# Mutational analysis of a minibinder against a RAMA domain-containing protein

The target was a RAMA domain-containing protein from Streptomycetaceae.

Target sequence: MSEHSITVDAEVFARLQREAKPLVDTPNSVLRRLLAMDEVTVQPGALAKLIASGLLQPGQRLTWRRRNLGQEHRAHITAEGSLRLDDGRICTSPSGACEAATGAKANGWDAWHTDDGTSLSTLRGRA

Starting minibinder: GPPFSSDEEDMTAEEIVRIARDVAIDLGLPPTKANIREIAKSNAKLQKNPEEAKKAVEEVVAEM

Folding the sequences together gives this model.
Amino acid sequence: MSEHSITVDAEVFARLQREAKPLVDTPNSVLRRLLAMDEVTVQPGALAKLIASGLLQPGQRLTWRRRNLGQEHRAHITAEGSLRLDDGRICTSPSGACEAATGAKANGWDAWHTDDGTSLSTLRGRA
Amino acid sequence: GPPFSSDEEDMTAEEIVRIARDVAIDLGLPPTKANIREIAKSNAKLQKNPEEAKKAVEEVVAEM
């Protein structure tokens, strides 16, 4: 494992000392924390605003019927506004879910419908 | 022949290219001509006659 050294001025060093927990931190661990190097952020999915508006609910089923090919794909809305396919893959956008389901790109806002037959694009227009 | 009135049926090459901009945006891609072309070619795989659709899409994109 390669190690590196840097020279910092007194002001920077004092800041590192102020952030450090005695007997727990090294300068490197403080820097990693200040630079957010281990932080994982959960990104909201494309349907999050529709959930917040009450137009969609977590767990709600979405269906994409491809009548020209006699195929049907299903997904369920996650709490974060993503689409979970039947095989467990999670997609952050409706078009991403189309590509995951078929290997081809398609407009997921037009493709995915609620059980009552309403497209996501129609719901987006109501929000 | 039977009536065709649904967007869930085959799309023409012009329709495929027209929607490719919206697909790019939904996927987080800049809607450049190159990205629209690749998305439209990918979407052609979903049409009933994929090779015919791909050829037609390439002709439409060439005129952009």
């Amino acid at each position: 494992m390669s190690e590196h050294s840097i020279t910092v001025d007194a002001e920077v060093f004092a800041r590192l000392q102020r952030e450090a927990k005695p007997l727990v931190d090294t300068p490197n661990s403080v820097l990693r924390r200040l630079l957010a190097m281990d932080e994982v952020t959960v990104q909201p999915g494309a349907l999050a605003k529709l959930i917040a508006s009450g137009l969609l609910q977590p767990g709600q089923r979405l269906t994409w019927r491809r009548r020209n090919l006699g195929q049907e794909h299903r997904a369920h809305i996650t709490a974060e506004g993503s689409l979970r396919l039947d095989d467990g893959r999670i997609c952050t956008s409706p078009s991403g879910a189309c590509e995951a389901a078929t290997g081809a790109k398609a407009n997921g806002w037009d493709a995915w419908h609620t059980d009552d037959g309403t497209s996501l694009s129609t719901l987006r227009g109501r929000a | 022949g039977p009536p065709f009135s649904s967007d869930e049926e085959d799309m023409t090459a012009e329709e495929i290219v027209r929607i490719a901009r919206d697909v790019a945006i939904d996927l987080g891609l800049p809607p450049t001509k190159a990205n629209i072309r690749e998305i439209a070619k990918s979407n052609a795989k979903l049409q009933k006659n994929p090779e015919e659709a791909k050829k037609a899409v390439e002709e439409v994109v060439a005129e952009m």

All structures and binding outcomes described here were predicted by computation, and none was measured in an assay.

## 1. Position 43

Mutating N to Y at position 43 was computed to be highly unfavorable. In binder helix 2, N43 had hydrogen-bonded to the backbone of target K105, whereas the variant had no reliable docking geometry. The aromatic ring probably could not fit where the small amide had sat.

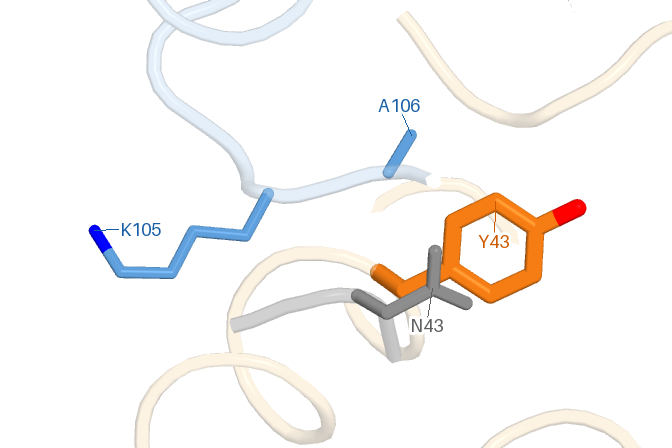
N to Y at position 43, overlaid on the earlier pose, with the old side chain gray, the new one orange, and target K105 and A106 blue. In every panel, a dashed line is a polar contact in that particular model; a bond that most other predictions lack is treated as absent in the text.

## 2. Position 3

Changing P to G at position 3 was expected to help, and this variant became the working design. Neither residue at this loop position touched the target consistently, so the contacts did not explain the gain.

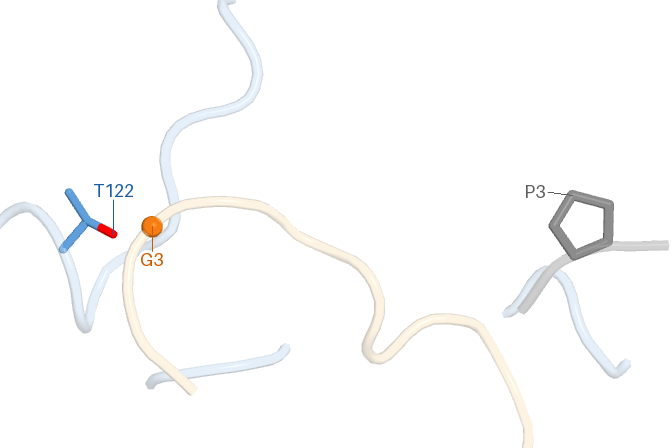
P to G at position 3, overlaid on the new pose, with target T122.

## 3. Position 26

The mutation D to A at position 26 was expected to hurt severely. D26, in binder helix 1, had packed against and hydrogen-bonded to target S95 and W109. It also bonded to the S95 backbone and, through its own backbone, to target S93. No dependable complex emerged with alanine, likely because a methyl group cannot replace the carboxylate's bonds.

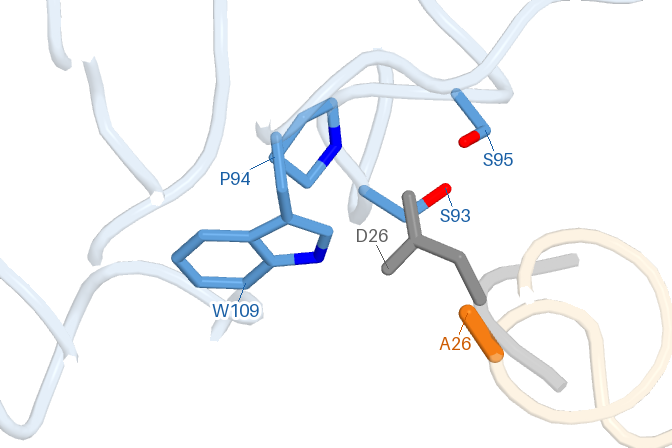
D to A at position 26, on the earlier pose, with target S93, S95 and W109.

## 4. Position 27

A strongly unfavorable result was computed for L to T at position 27. This helix 1 leucine had rested against target S95 and K105, and the variant could not be placed with confidence. Shorter and more polar, threonine probably covered that surface poorly.

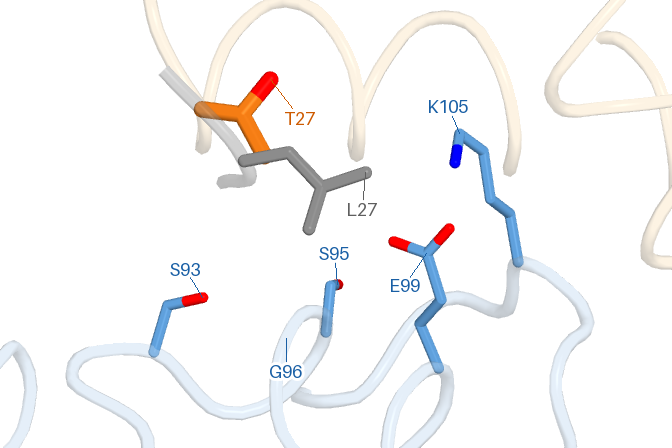
L to T at position 27, on the earlier pose, with target S95, E99 and K105.

## 5. Position 3

Mutating G to N at position 3 was computed to be about neutral, and the working design kept G3. Like glycine, asparagine made no lasting contact with the target.

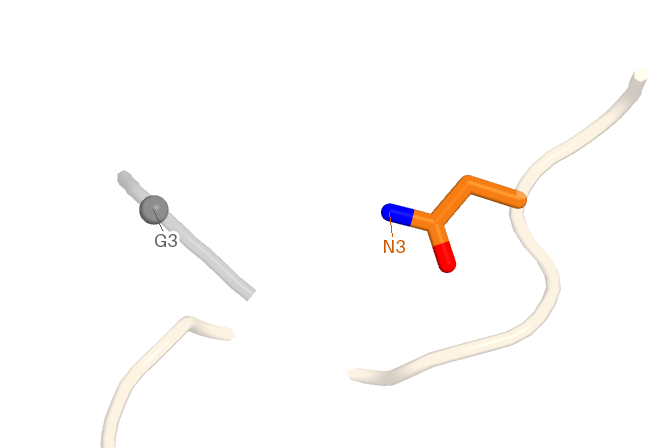
G to N at position 3, on the new pose, with no target residue near enough to draw.

## 6. Position 26

Changing D to M at position 26 was expected to hurt greatly. The bonds to target S93, S95 and W109 gave way to an uncertain arrangement. Together with the alanine variant, this suggested that the site needed hydrogen-bond acceptors, which nonpolar bulk could not replace.

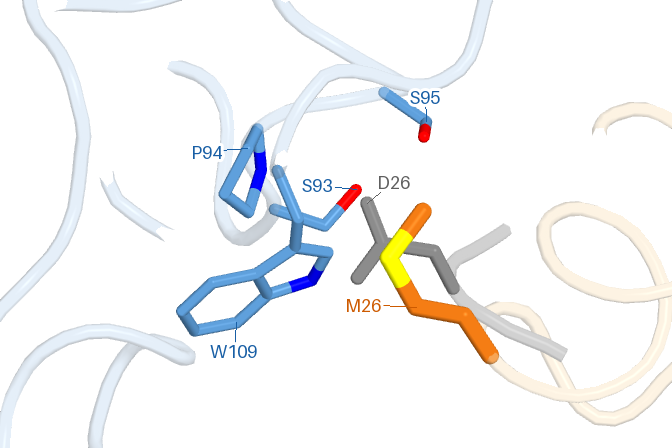
D to M at position 26, on the earlier pose, with target S93, S95 and W109.

## 7. Position 9

The mutation E to D at position 9 was computed to be favorable and was carried forward. Binder loop residue E9 had no persistent partner, but D9 packed against target R67, formed a salt bridge with it and hydrogen-bonded to its backbone. Binder E8 also gained a salt bridge to R67. The shorter side chain apparently positioned the same charge better.

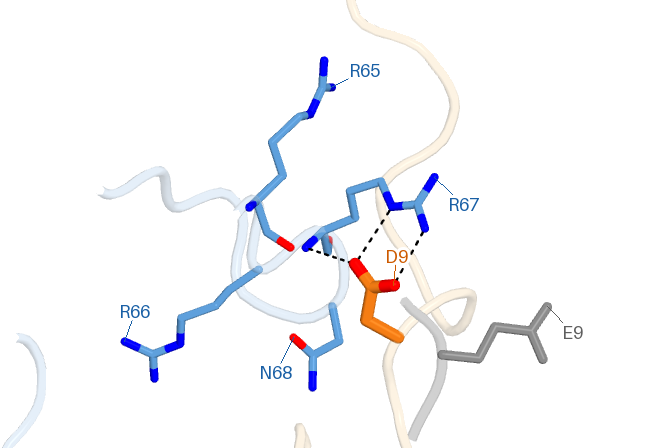
E to D at position 9, with target R66, R67 and N68.

## 8. Position 46

Mutating L to R at position 46 was expected to hurt badly. In helix 2, L46 had nestled against target W64, T102 and A104, with its backbone bonded to target N68. Arginine left the binder without a credible placement, plausibly because it brought a long, charged side chain into a largely nonpolar site.

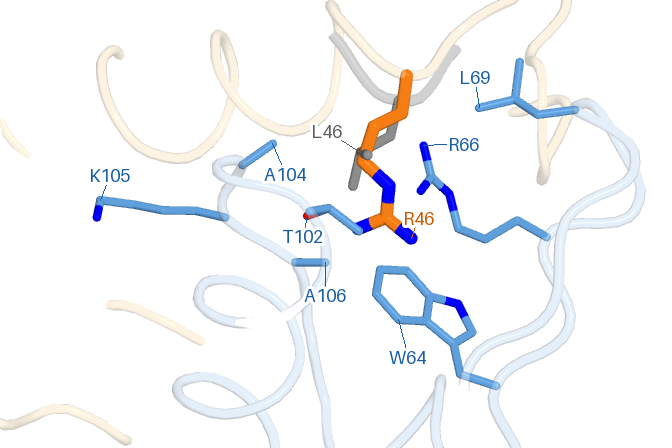
L to R at position 46, on the earlier pose, with target W64, R66, T102 and A104.

## 9. Position 46

For L to F at position 46, the computed effect was highly unfavorable. Although phenylalanine is hydrophobic, no well-defined interface replaced leucine's packing against target W64, T102 and A104. Size and shape therefore seemed to matter as well as polarity.

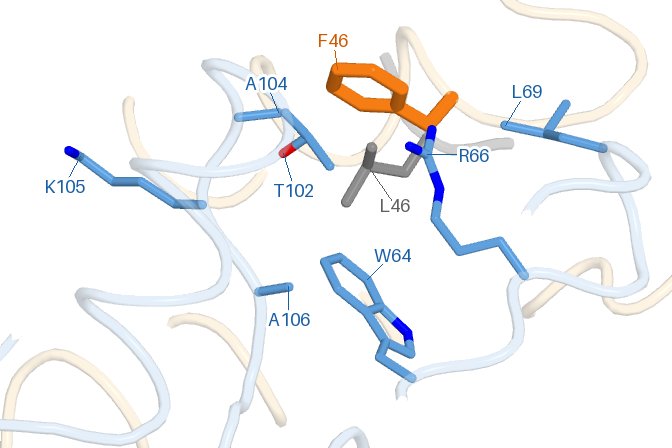
L to F at position 46, on the earlier pose, with target W64, T102 and A104.

## 10. Position 8

Changing E to P at position 8 was expected to help, and it entered the working design. E8 had packed and paired with target R67, whereas P8 lay against target D110 and A111. Binder D9 moved its salt bridge from target R67 to R66 and packed there too. Binder D10 lost a hydrogen bond to target N68, and binder K45 lost contact with target A104. Proline may have stiffened the loop in a shape that outweighed these losses.

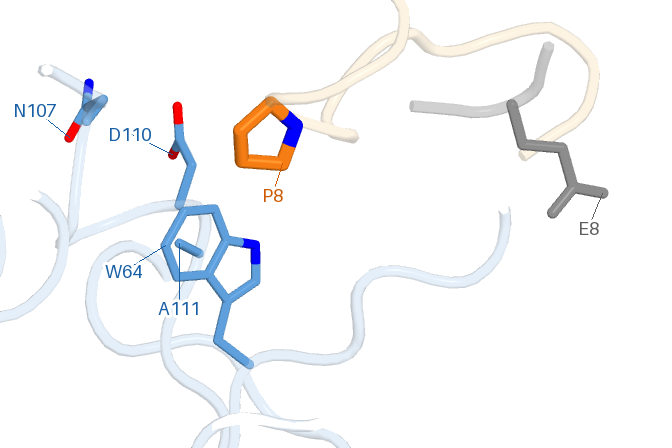
E to P at position 8, on the new pose, with target W64, D110 and A111.

## 11. Position 26

The mutation D to I at position 26 was computed to be very unfavorable. Isoleucine could not reproduce aspartate's side-chain bonds to target S95 and W109, and the binder's position became uncertain. As with alanine and methionine, the missing carboxylate was the likely cause.

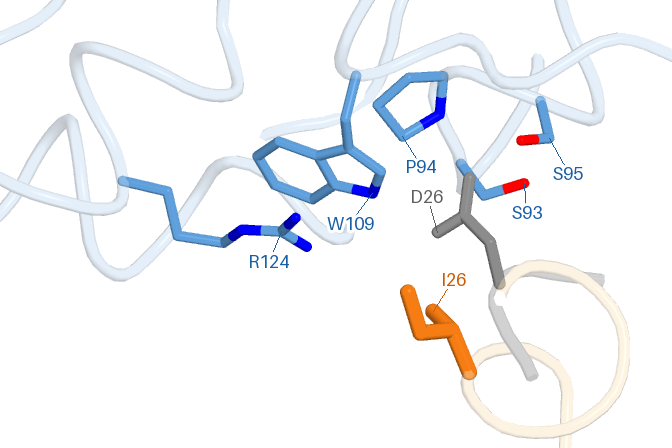
D to I at position 26, on the earlier pose, with target S93, S95 and W109.

## 12. Position 9

Mutating D to W at position 9 was expected to hurt substantially. D9 had packed against target R66 and formed a salt bridge with it, while the variant yielded no trustworthy complex. Tryptophan removed the charge and may have been too large for the loop's position.

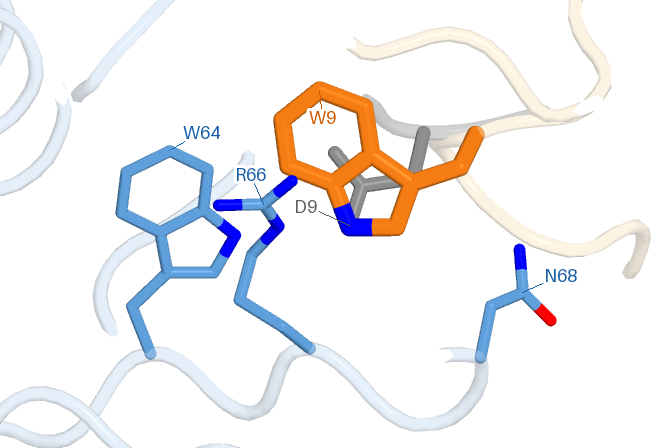
D to W at position 9, on the earlier pose, with target W64, R66 and N68.

## 13. Position 39

A sharply unfavorable effect was computed for I to E at position 39. This helix 2 isoleucine had leaned on target K105. Glutamate offered a complementary charge, yet the variant did not dock convincingly, suggesting that the useful contact was nonpolar packing along the lysine's hydrocarbon chain.

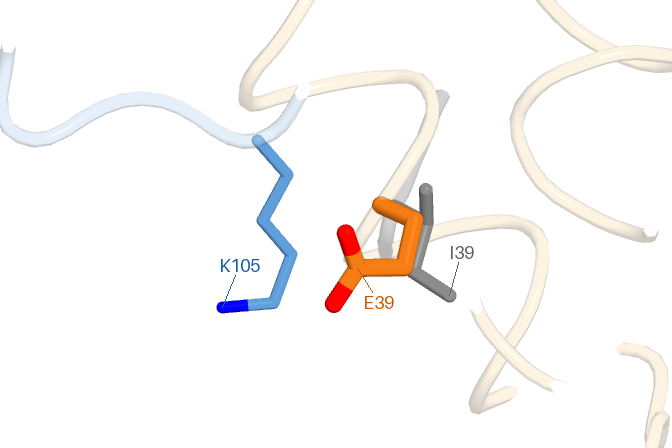
I to E at position 39, on the earlier pose, with target K105.

## 14. Position 19

Changing I to S at position 19 was computed to be favorable, and the working design retained it. This helix 1 position only grazed target N107 before and after, so the contacts gave no clear reason to prefer the small, polar residue.

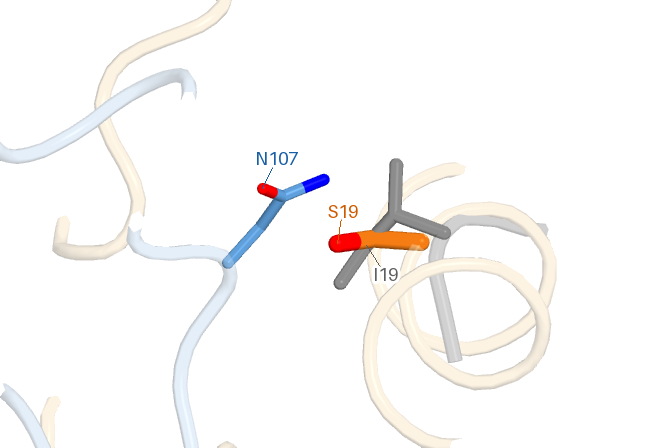
I to S at position 19, with target N107.

## 15. Position 9

The mutation D to N at position 9 was expected to hurt greatly. N9 still packed against target R66, but lost the salt bridge and the hydrogen bond that the D9 backbone by then made to target N68. Binder P8 gained contact with target W64, which apparently did not compensate.

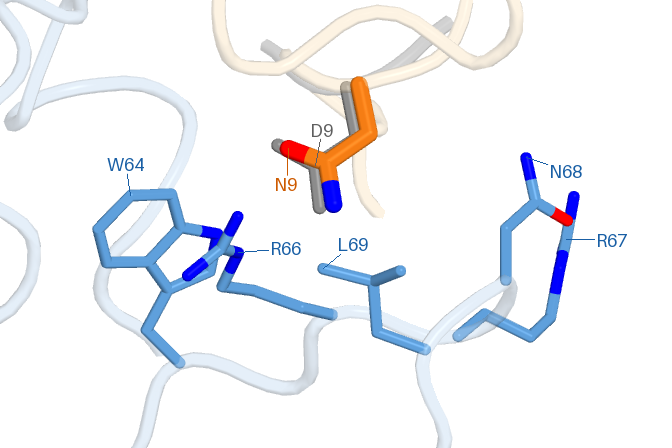
D to N at position 9, with target W64, R66 and N68.

## 16. Position 9

Little change was expected from D to S at position 9, and the working design kept D9. Serine lost the salt bridge but preserved both the packing against target R66 and the backbone bond to target N68. Binder D7 gained hydrogen bonds to target W64 and the R67 backbone, and binder P8 packed against W64. These contacts may have offset the missing charge in a way that those of the asparagine variant did not.

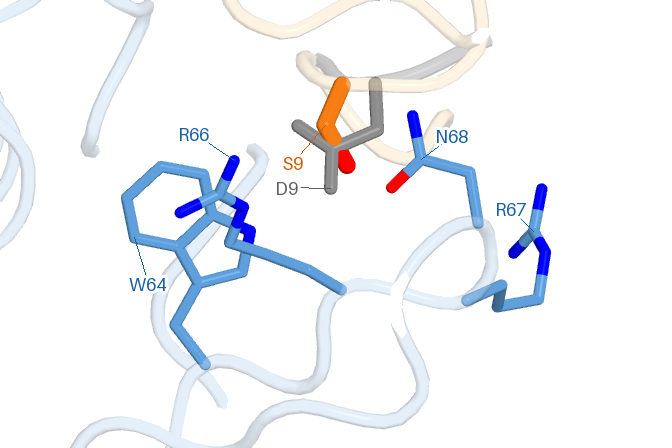
D to S at position 9, with target W64, R66, R67 and N68.

## 17. Position 23

Mutating V to L at position 23 was computed to be strongly unfavorable. V23, in helix 1, had fitted against target A106 and N107, but leucine gave no reliable binding mode. Its extra carbon probably crowded a close fit.

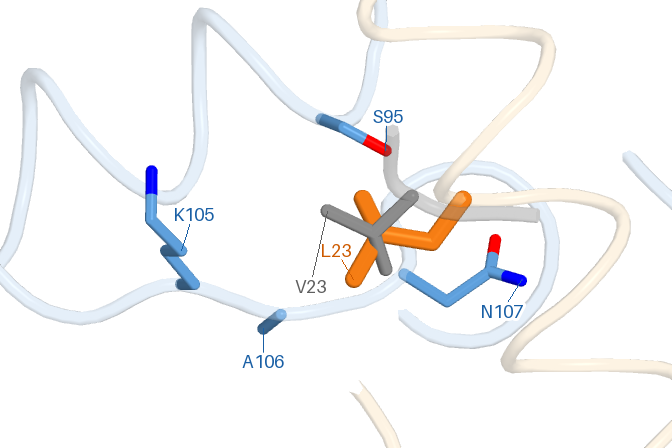
V to L at position 23, on the earlier pose, with target A106 and N107.

## Final design and target preferences

The best design carried four mutations: P to G at position 3, E to P at position 8, E to D at position 9 and I to S at position 19. It was computed to be far more favorable than the start, with a confidently predicted interface.

Final sequence: GPGFSSDPDDMTAEEIVRSARDVAIDLGLPPTKANIREIAKSNAKLQKNPEEAKKAVEEVVAEM

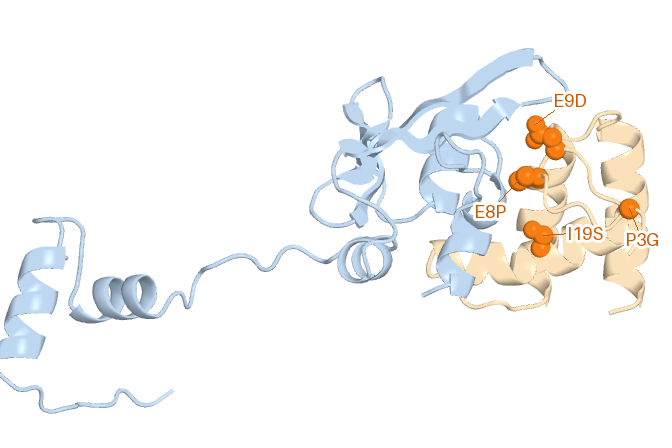
The final complex, with the target pale blue, the binder pale orange and side chains that differ from the start as orange spheres.

In the binder's helices, the predictions favored small polar anchors: D26 bonding to target S95 and W109, and N43 bonding to the target K105 backbone, as did the untested S42. Around them, they favored closely fitting aliphatic side chains: V23 against target A106 and N107, L27 and I39 against target K105, and L46 against target W64, T102 and A104.

In the binder's loop, they favored proline at position 8 against target D110 and A111, and a short residue at position 9, aspartate or serine, that contacted target R66 and kept a backbone bond to target N68. They disfavored nonpolar residues at position 26, added bulk at 23, 43 and 46, threonine at 27, glutamate at 39, arginine at 46, and tryptophan or asparagine at 9.